Q: A tyrosine flanked by isoleucine and methionine side chains marks this site on an NAD-dependent epimerase/dehydratase family protein from Clostridium.

The target is: MYINLDLYSKELEDLCNTKFPWGKLDNSKILITGANGLICSYLIDLLMYRNIMFNSNIKIYALGRNEERCRGRFKSFLGREDFVFIKQDISEKLEIDEKVDYIIHGASNAVPAEFLKDPVGTMTGNIFGIYNLLEYSKDNDVKKLVYISSSEVYGDDLSKDIFNEEDSGFINTLDARACYPSSKRAAETMCASYFKQYNVEYCVARPGHIYGPTYNEKDNRALCQFMNNVLNNEDIVMKSEGSQVRSYCYVSDCVMALLYILILGESGNAYNISNKNSNISIRDMAECIAKAENKKVIFDMPNNNEKSVFTKINRSILDSSKLERLGWEAKILPNYGISKILDIKKCIKRSKRIC

The starting minibinder is: SEIEREIRETKKEIRAKEKELVVLKKELDKAQGKLNKYIAEHGGDDPDDPELQRLRDEYDRARHKYFLAKIDKADNQYDLKILERELKAQQ

Folding the sequences together gives this model.
Amino acid sequence: MYINLDLYSKELEDLCNTKFPWGKLDNSKILITGANGLICSYLIDLLMYRNIMFNSNIKIYALGRNEERCRGRFKSFLGREDFVFIKQDISEKLEIDEKVDYIIHGASNAVPAEFLKDPVGTMTGNIFGIYNLLEYSKDNDVKKLVYISSSEVYGDDLSKDIFNEEDSGFINTLDARACYPSSKRAAETMCASYFKQYNVEYCVARPGHIYGPTYNEKDNRALCQFMNNVLNNEDIVMKSEGSQVRSYCYVSDCVMALLYILILGESGNAYNISNKNSNISIRDMAECIAKAENKKVIFDMPNNNEKSVFTKINRSILDSSKLERLGWEAKILPNYGISKILDIKKCIKRSKRIC
Amino acid sequence: SEIEREIRETKKEIRAKEKELVVLKKELDKAQGKLNKYIAEHGGDDPDDPELQRLRDEYDRARHKYFLAKIDKADNQYDLKILERELKAQQ
């Protein structure tokens, strides 16, 4: 649980000082799927901070599959009437008694290694999940649904260094590894189809690589493993050169971006979420993490089979100008964001040692 | 009973936190009042104004203490709810 940590709640307080029309969230009902995920758990904490300190009266319906994990993660909110946990599998028809004003659909946290193990489940989860939310939205007059998509929808385009929301690159639809980007593209088109056919209002968020303290320690993504290594007093071992350049964005900036898209975004539009000052390699991120804890980056080049689970795209840079025109600005650079994550995680680990 | 003792201890902690919250709320309101008065008299737009920064820092600290105390009370209230359910289940 993060909300009781001084370092973490200070971040939430600082976000409340953002020049944003916070009053437009007052007295709203918001359904948030993927509630225990990196992005959406941070979002829930921010909205509950608004309820506690500003009396915003935002009723949060946190939808997820794991009730015990929810009780541990959101313990401080369980006695409140403005926080409701709903245990449902989103891939099945939603049984929700309440009409909500807004939906934020948290994308799956699937990683490339998981795509190879269950590409069918990846596709059905993504496709049926958005379908069920769009059916609910149609039947319950939802004012806006924000679909958390992915930068992977852009695929490959050797003619571009940077993608804007009008771009569409190559995806090999006959390769099972395309299950994630193809299902995300299908979900975006389903949103557009429901808008045209039923006037279901929506926006698409296309985040780059999001990082923050709210990751699950069992998360096997590269950055999470690097963080876990140094927190366990270990050097970072890289299995590749790590030369891929990506657009990284700290979770607090991403959560504010979702709120800007929800409230100020124009229906029928996609918005890239990235920090233009954080287009760096995975190696540079590993070096930053190792340096923060006086550790080293050690290279142990994997065989060709291990390389097949990593993306082959050397650069995947996002242009966030469209989102910035709504008034949003990314503020957290990697050195500062990494330092905050490590400090927060050490506070959690130290507290467990004292018990 | 052990559950009844834990209920009494948790209720005592809630009452103690309620007293602390009264003090912290007064300190927060005072810090907020000083900050708002200064902004009304001098403006709030100069990021290099050291007195503005000092008053913002004082407000932020008071707000933060108040928030953490509210979280502590909420955790105790939830613990009490669970203990009361457990006691009822033993009847």

How do they meet?

A: The binder's second helix lies across the target's Tyr49, Ile52 and Met53, reaching charged residues on either side. Every structure and binding outcome here is computed, not measured.

Q: What happens with binder swaps Asp60 to Phe and Phe67 to Arg?

A: Asp60 forms a salt bridge with target Lys10, near Glu13, and Phe67 nestles among target Ile3, Ser9, Tyr49, Ile52 and Met53. The candidate ranks far worse, with no reliable placement. Putting a charge in that greasy patch may hurt, as may losing the bridge.

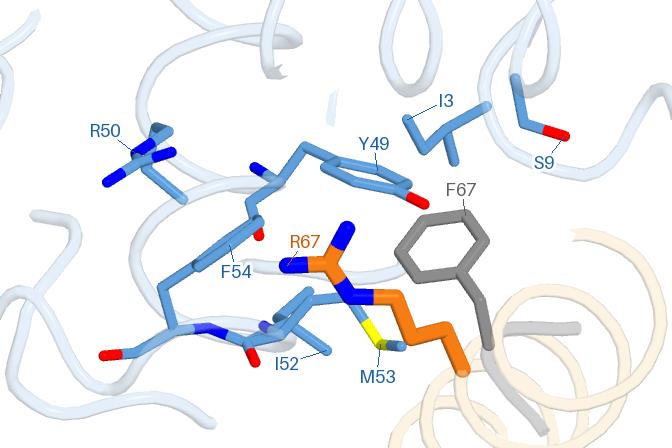
Phe67 to Arg on the earlier pose, with the old side chain gray, the new orange, and target residues including Tyr49 and Met53 blue. Each close-up shows one of several predicted models, with close polar atoms joined by dashes; the description keeps to bonds found in a majority of the models.

Q: And Arg63 to Glu with Tyr78 to Phe?

A: Arg63 touches target Glu13, Met53 and Phe54; Tyr78 rests against target Lys75 and Leu78. The modelled interaction gets weaker. Phe78 keeps those neighbors, while Glu63 hydrogen-bonds to target Tyr49 but sits beside Glu13, suggesting charge repulsion.

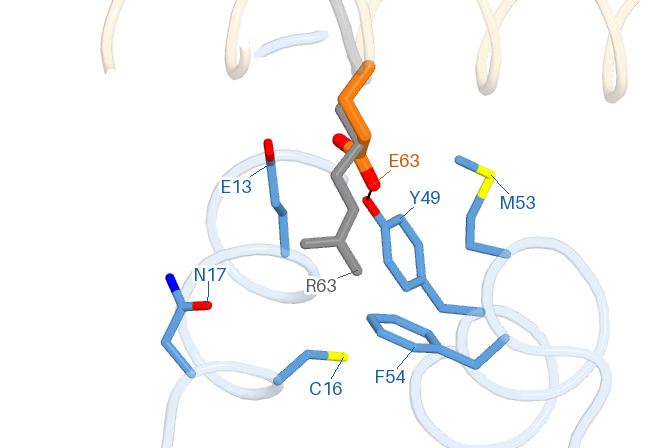
Arg63 to Glu, near target Glu13, Tyr49 and Met53.

Q: What about Ile71 to Trp and Asp75 to Ile?

A: Ile71 fits against target Ile3, Asn4 and Ser76, and Asp75 hydrogen-bonds to that serine. These swaps are expected to reduce affinity sharply. No dependable pose emerges, so poor fit and a lost hydrogen bond are only possibilities.

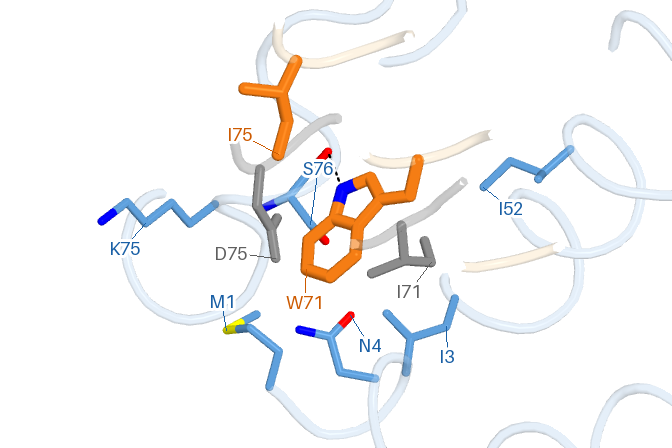
Ile71 to Trp and Asp75 to Ile, near target Ile3 and Ser76.

Q: Arg63 to Lys with Tyr78 to Gly?

A: The arginine lies along target Glu13, Met53 and Phe54, the tyrosine along Lys75 and Leu78. This candidate ranks worse. Lys63 gains a salt bridge to target Glu13, but glycine, lacking a side chain, gives up most of the tyrosine's contact, which may outweigh it.

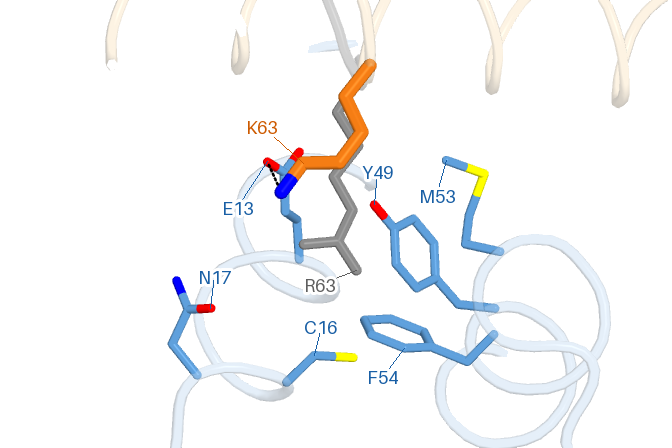
Arg63 to Lys, beside target Glu13 and Met53.

Q: How about Phe67 to His and Leu68 to Tyr?

A: Phe67 covers the target's Tyr49 patch, and Leu68 touches its Asn4. The result is expected to be a much weaker binder. Its placement is uncertain; histidine may be too polar, or tyrosine too bulky.

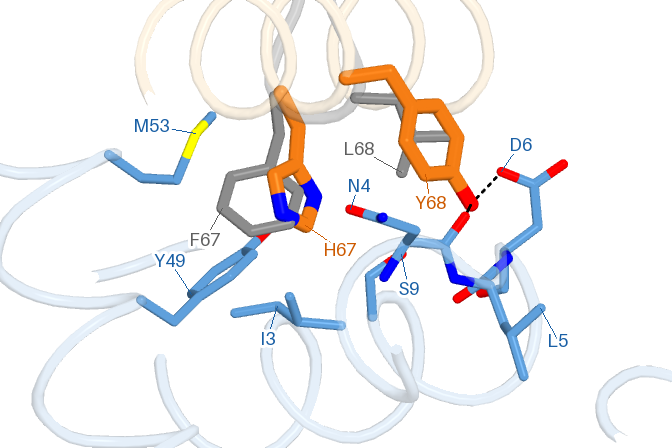
Phe67 to His and Leu68 to Tyr, near target Asn4 and Tyr49.

Q: Arg63 to Leu with Ile71 to Tyr?

A: Arg63 reaches target Glu13, Met53 and Phe54, while Ile71 meets Ile3, Asn4 and Ser76. The modelled interaction gets far weaker, leaving no trustworthy pose. A ring may fit poorly at 71, though neither swap is isolated.

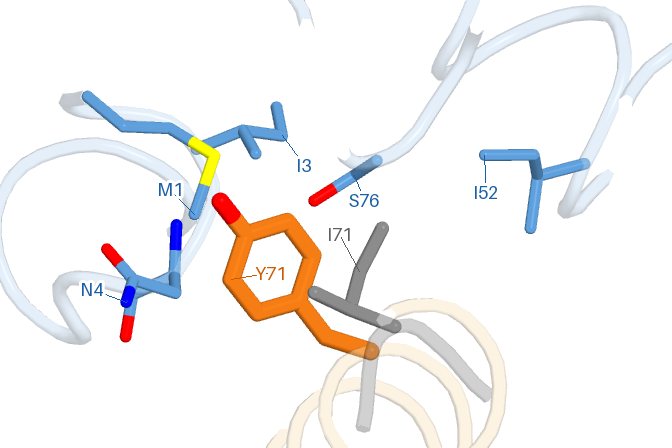
Ile71 to Tyr on the earlier pose, near target Ile3, Asn4 and Ser76.

Q: What of Asp60 to Glu with Phe67 to Arg?

A: Asp60 pairs with target Lys10, and Phe67 occupies the hydrophobic patch. The candidate ranks far worse and cannot be placed confidently. Since glutamate preserves the charge at 60, suspicion falls on the arginine.

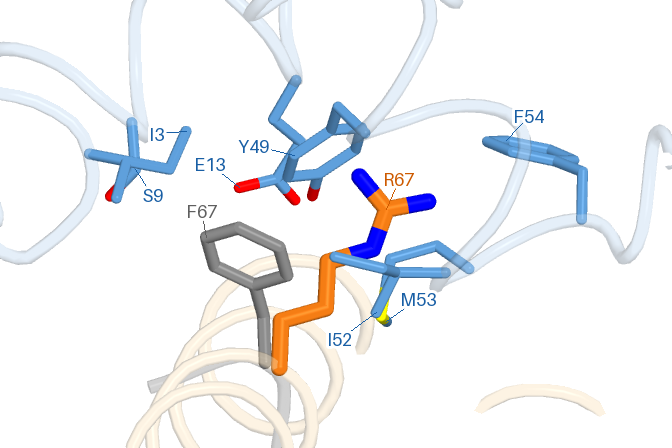
Phe67 to Arg on the earlier pose, near target Tyr49, Ile52 and Met53.

Q: Phe67 to Met and Tyr78 to Leu?

A: Phe67 sits in the target's Tyr49 patch, Tyr78 against its Lys75 and Leu78. Predicted affinity is about unchanged, so the start remains the working design. In a shifted pose, Met67 keeps most of the patch and the new leucine touches target Leu78 and Gly79. Neither ring seems essential.

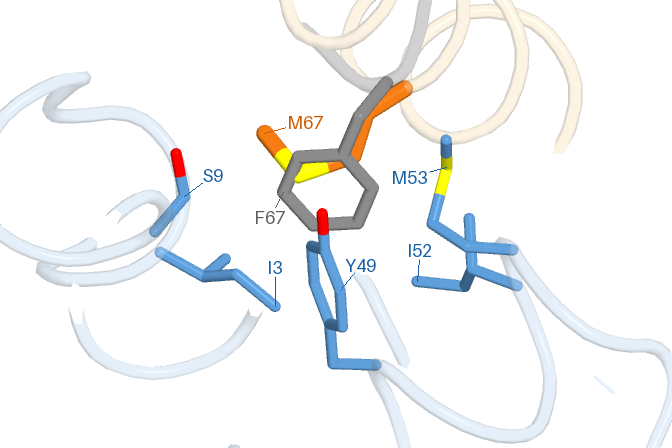
Phe67 to Met, among target Ile3, Tyr49 and Met53.

Q: And Asp60 to His with Tyr78 to Trp?

A: Asp60 lies between target Lys10 and Glu13; Tyr78 leans on Lys75 and Leu78. The candidate ranks about level and is not kept. His60 hydrogen-bonds to target Glu13, which also pairs with binder Arg63, perhaps offsetting the lost bridge. Trp78 additionally reaches target Gly79.

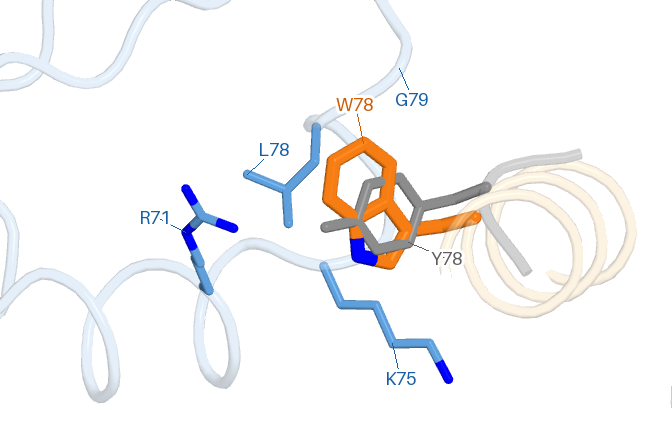
Tyr78 to Trp, beside target Lys75, Leu78 and Gly79.

Q: Asp60 to Arg with Ile71 to Ala?

A: Asp60 bridges to target Lys10, and Ile71 contacts Ile3, Asn4 and Ser76. The pair is expected to reduce affinity greatly. There is no reliable pose, but arginine might repel the lysine, and alanine might leave a gap.

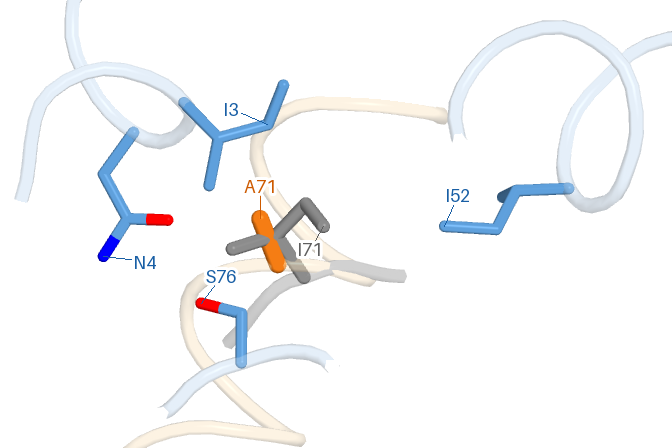
Ile71 to Ala, near target Ile3, Asn4 and Ser76.

Q: What about Tyr66 to Met and Ile71 to Phe?

A: Tyr66 rests on target Met53, Ile71 by Ile3, Asn4 and Ser76. The modelled interaction gets much weaker. The pose is too uncertain for contacts to explain why.

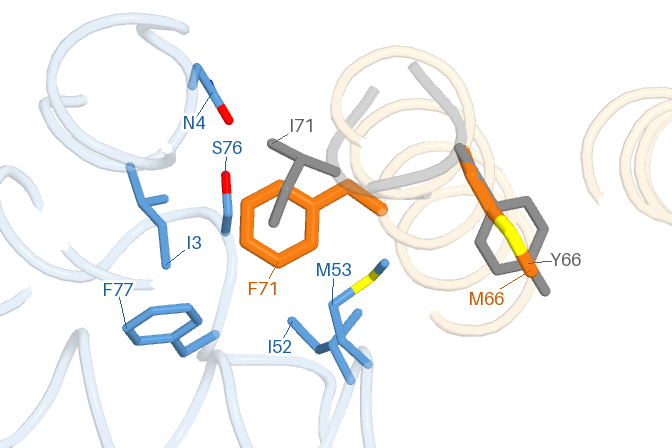
Ile71 to Phe and Tyr66 to Met, near target Ile3, Met53 and Ser76.

Q: Ile71 to Phe with Asp75 to Arg?

A: Both original residues touch target Ser76, Asp75 through a hydrogen bond. This candidate ranks far worse. The pose moves: Phe71 trades target Ile3 and Asn4 for Ile52 and Phe77, and Arg75 finds no lasting partner. Either change could contribute.

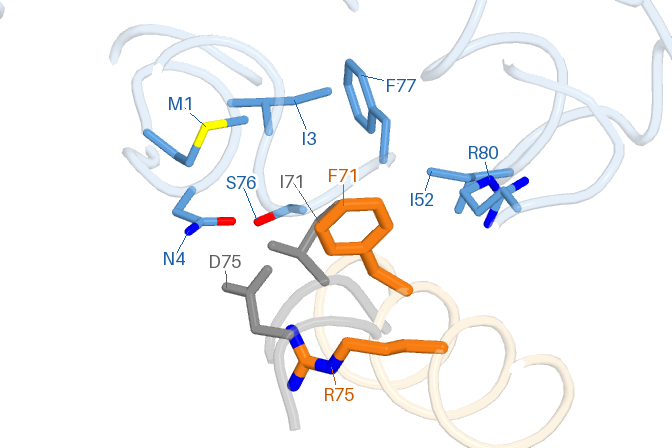
Ile71 to Phe and Asp75 to Arg, near target Ile52, Ser76 and Phe77.

Q: How about Gly44 to Pro and Asp75 to Glu?

A: Gly44 sits in a loop without steady target contact; Asp75 hydrogen-bonds to target Ser76. These swaps are expected to enhance affinity, and this becomes the working design. Glu75 keeps the bond and also touches target Lys75. Binder Tyr59 now bonds to target Glu13, and binder Arg63 leaves target Met53 and Phe54 for Asp6 and Ser9. Longer reach or a stiffer loop may help; their effects cannot be separated.

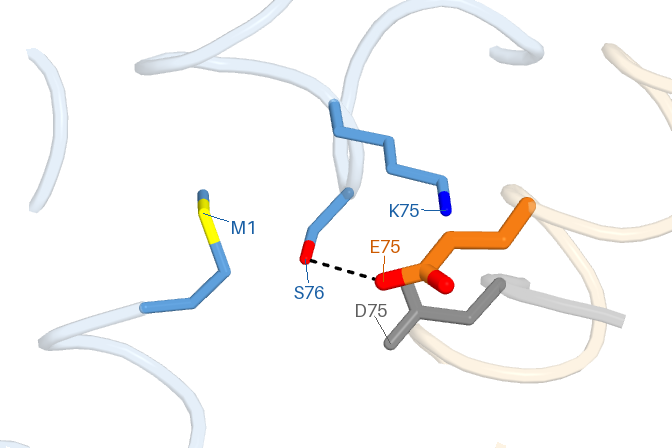
Asp75 to Glu, beside target Lys75 and Ser76.

Q: From there, Phe67 to Arg with Tyr78 to Gly?

A: Phe67 still fills the hydrophobic patch, while Tyr78 now touches target Leu78 and Gly79. The candidate is expected to be a far weaker binder. In a shifted pose, Arg67 forms salt bridges with target Asp6 and Glu13, and Gly78 only grazes the surface. Those bridges apparently cannot replace the lost packing.

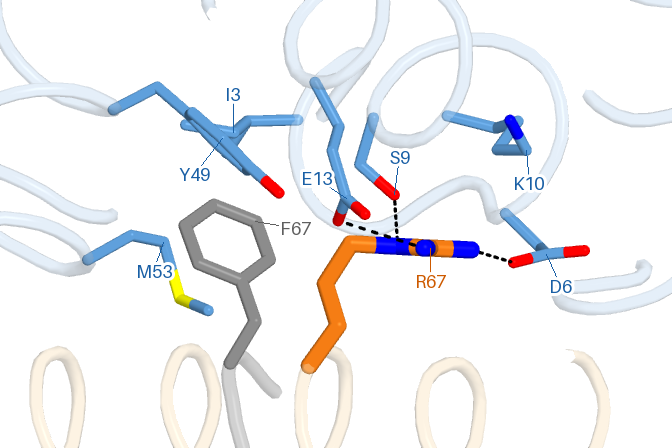
Phe67 to Arg, near target Asp6, Ser9 and Glu13.

Q: His64 to Phe with Phe67 to Leu?

A: His64 touches target Asp6 and hydrogen-bonds to the backbone of Arg353; Phe67 spans the patch from Ile3 to Met53. The modelled interaction gets stronger, and both swaps join the working design. Phe64 lies against target Asn4, Leu5, Asp6 and Ile354, while Leu67 retains Tyr49, Ile52 and Met53. Broader packing at 64 plausibly complements the smaller leucine.

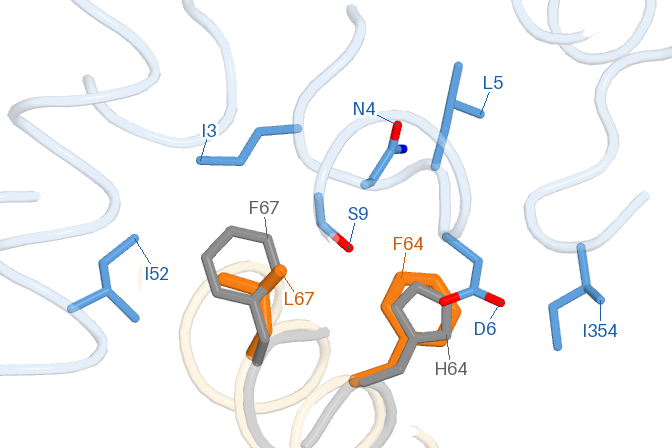
His64 to Phe and Phe67 to Leu, near target Leu5, Ile52 and Ile354.

Q: And Tyr66 to Leu with Lys70 to Arg?

A: Tyr66 contacts target Met53; Lys70 touches Ile52, near the target's like-charged Arg80. Predicted affinity holds about steady, and the working design stays. Leu66 keeps its neighbor, and Arg70 adds a hydrogen bond to the target's Ile52 backbone without evident gain.

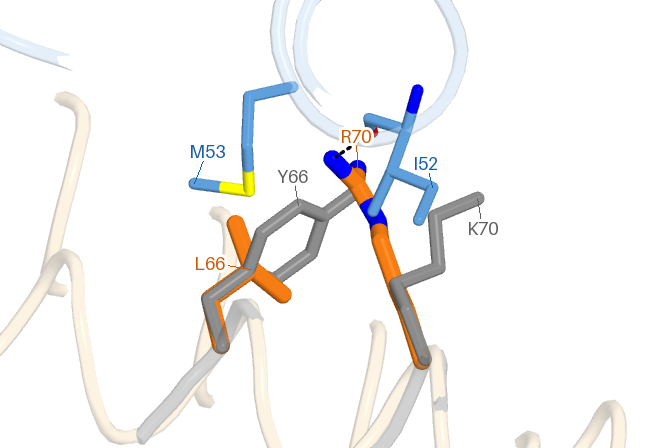
Tyr66 to Leu and Lys70 to Arg, beside target Ile52 and Met53.

Q: Which design is best overall?

A: The one carrying Gly44 to Pro, His64 to Phe, Phe67 to Leu and Asp75 to Glu. It ranks far better than the start, with a confidently predicted interface.

Its sequence is: SEIEREIRETKKEIRAKEKELVVLKKELDKAQGKLNKYIAEHGPDDPDDPELQRLRDEYDRARFKYLLAKIDKAENQYDLKILERELKAQQ

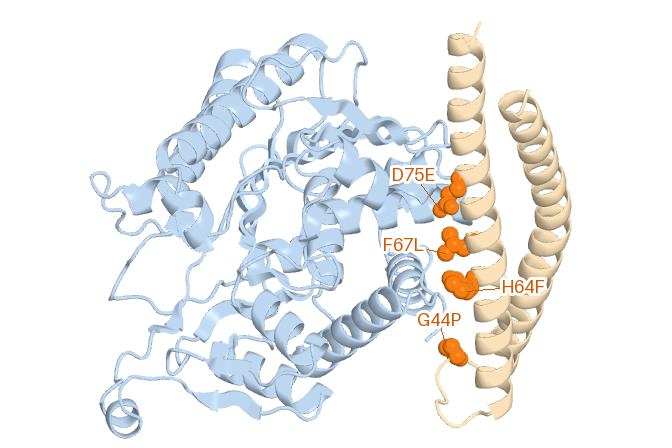
The final complex, with the target pale blue, the binder pale orange and the changed side chains as orange spheres.

Q: What does this target want from a binder?

A: The predictions favor a helix with a hydrophobic center: Phe64 against target Leu5 and Ile354, a nonpolar residue at 67 on the Tyr49 patch, and Ile71 against target Ile3, Asn4 and Ser76. Around it they favor polar partners, with binder Tyr59, Arg63, Asp72 and Glu75 meeting target Glu13, Asp6, Arg353 and Ser76 respectively, plus a sizeable side chain at 78.

They disfavor arginine or histidine at 67, aromatics or alanine at 71, glutamate at 63, isoleucine or arginine at 75, and glycine at 78. Because the swaps come in pairs, each single-position preference remains an inference.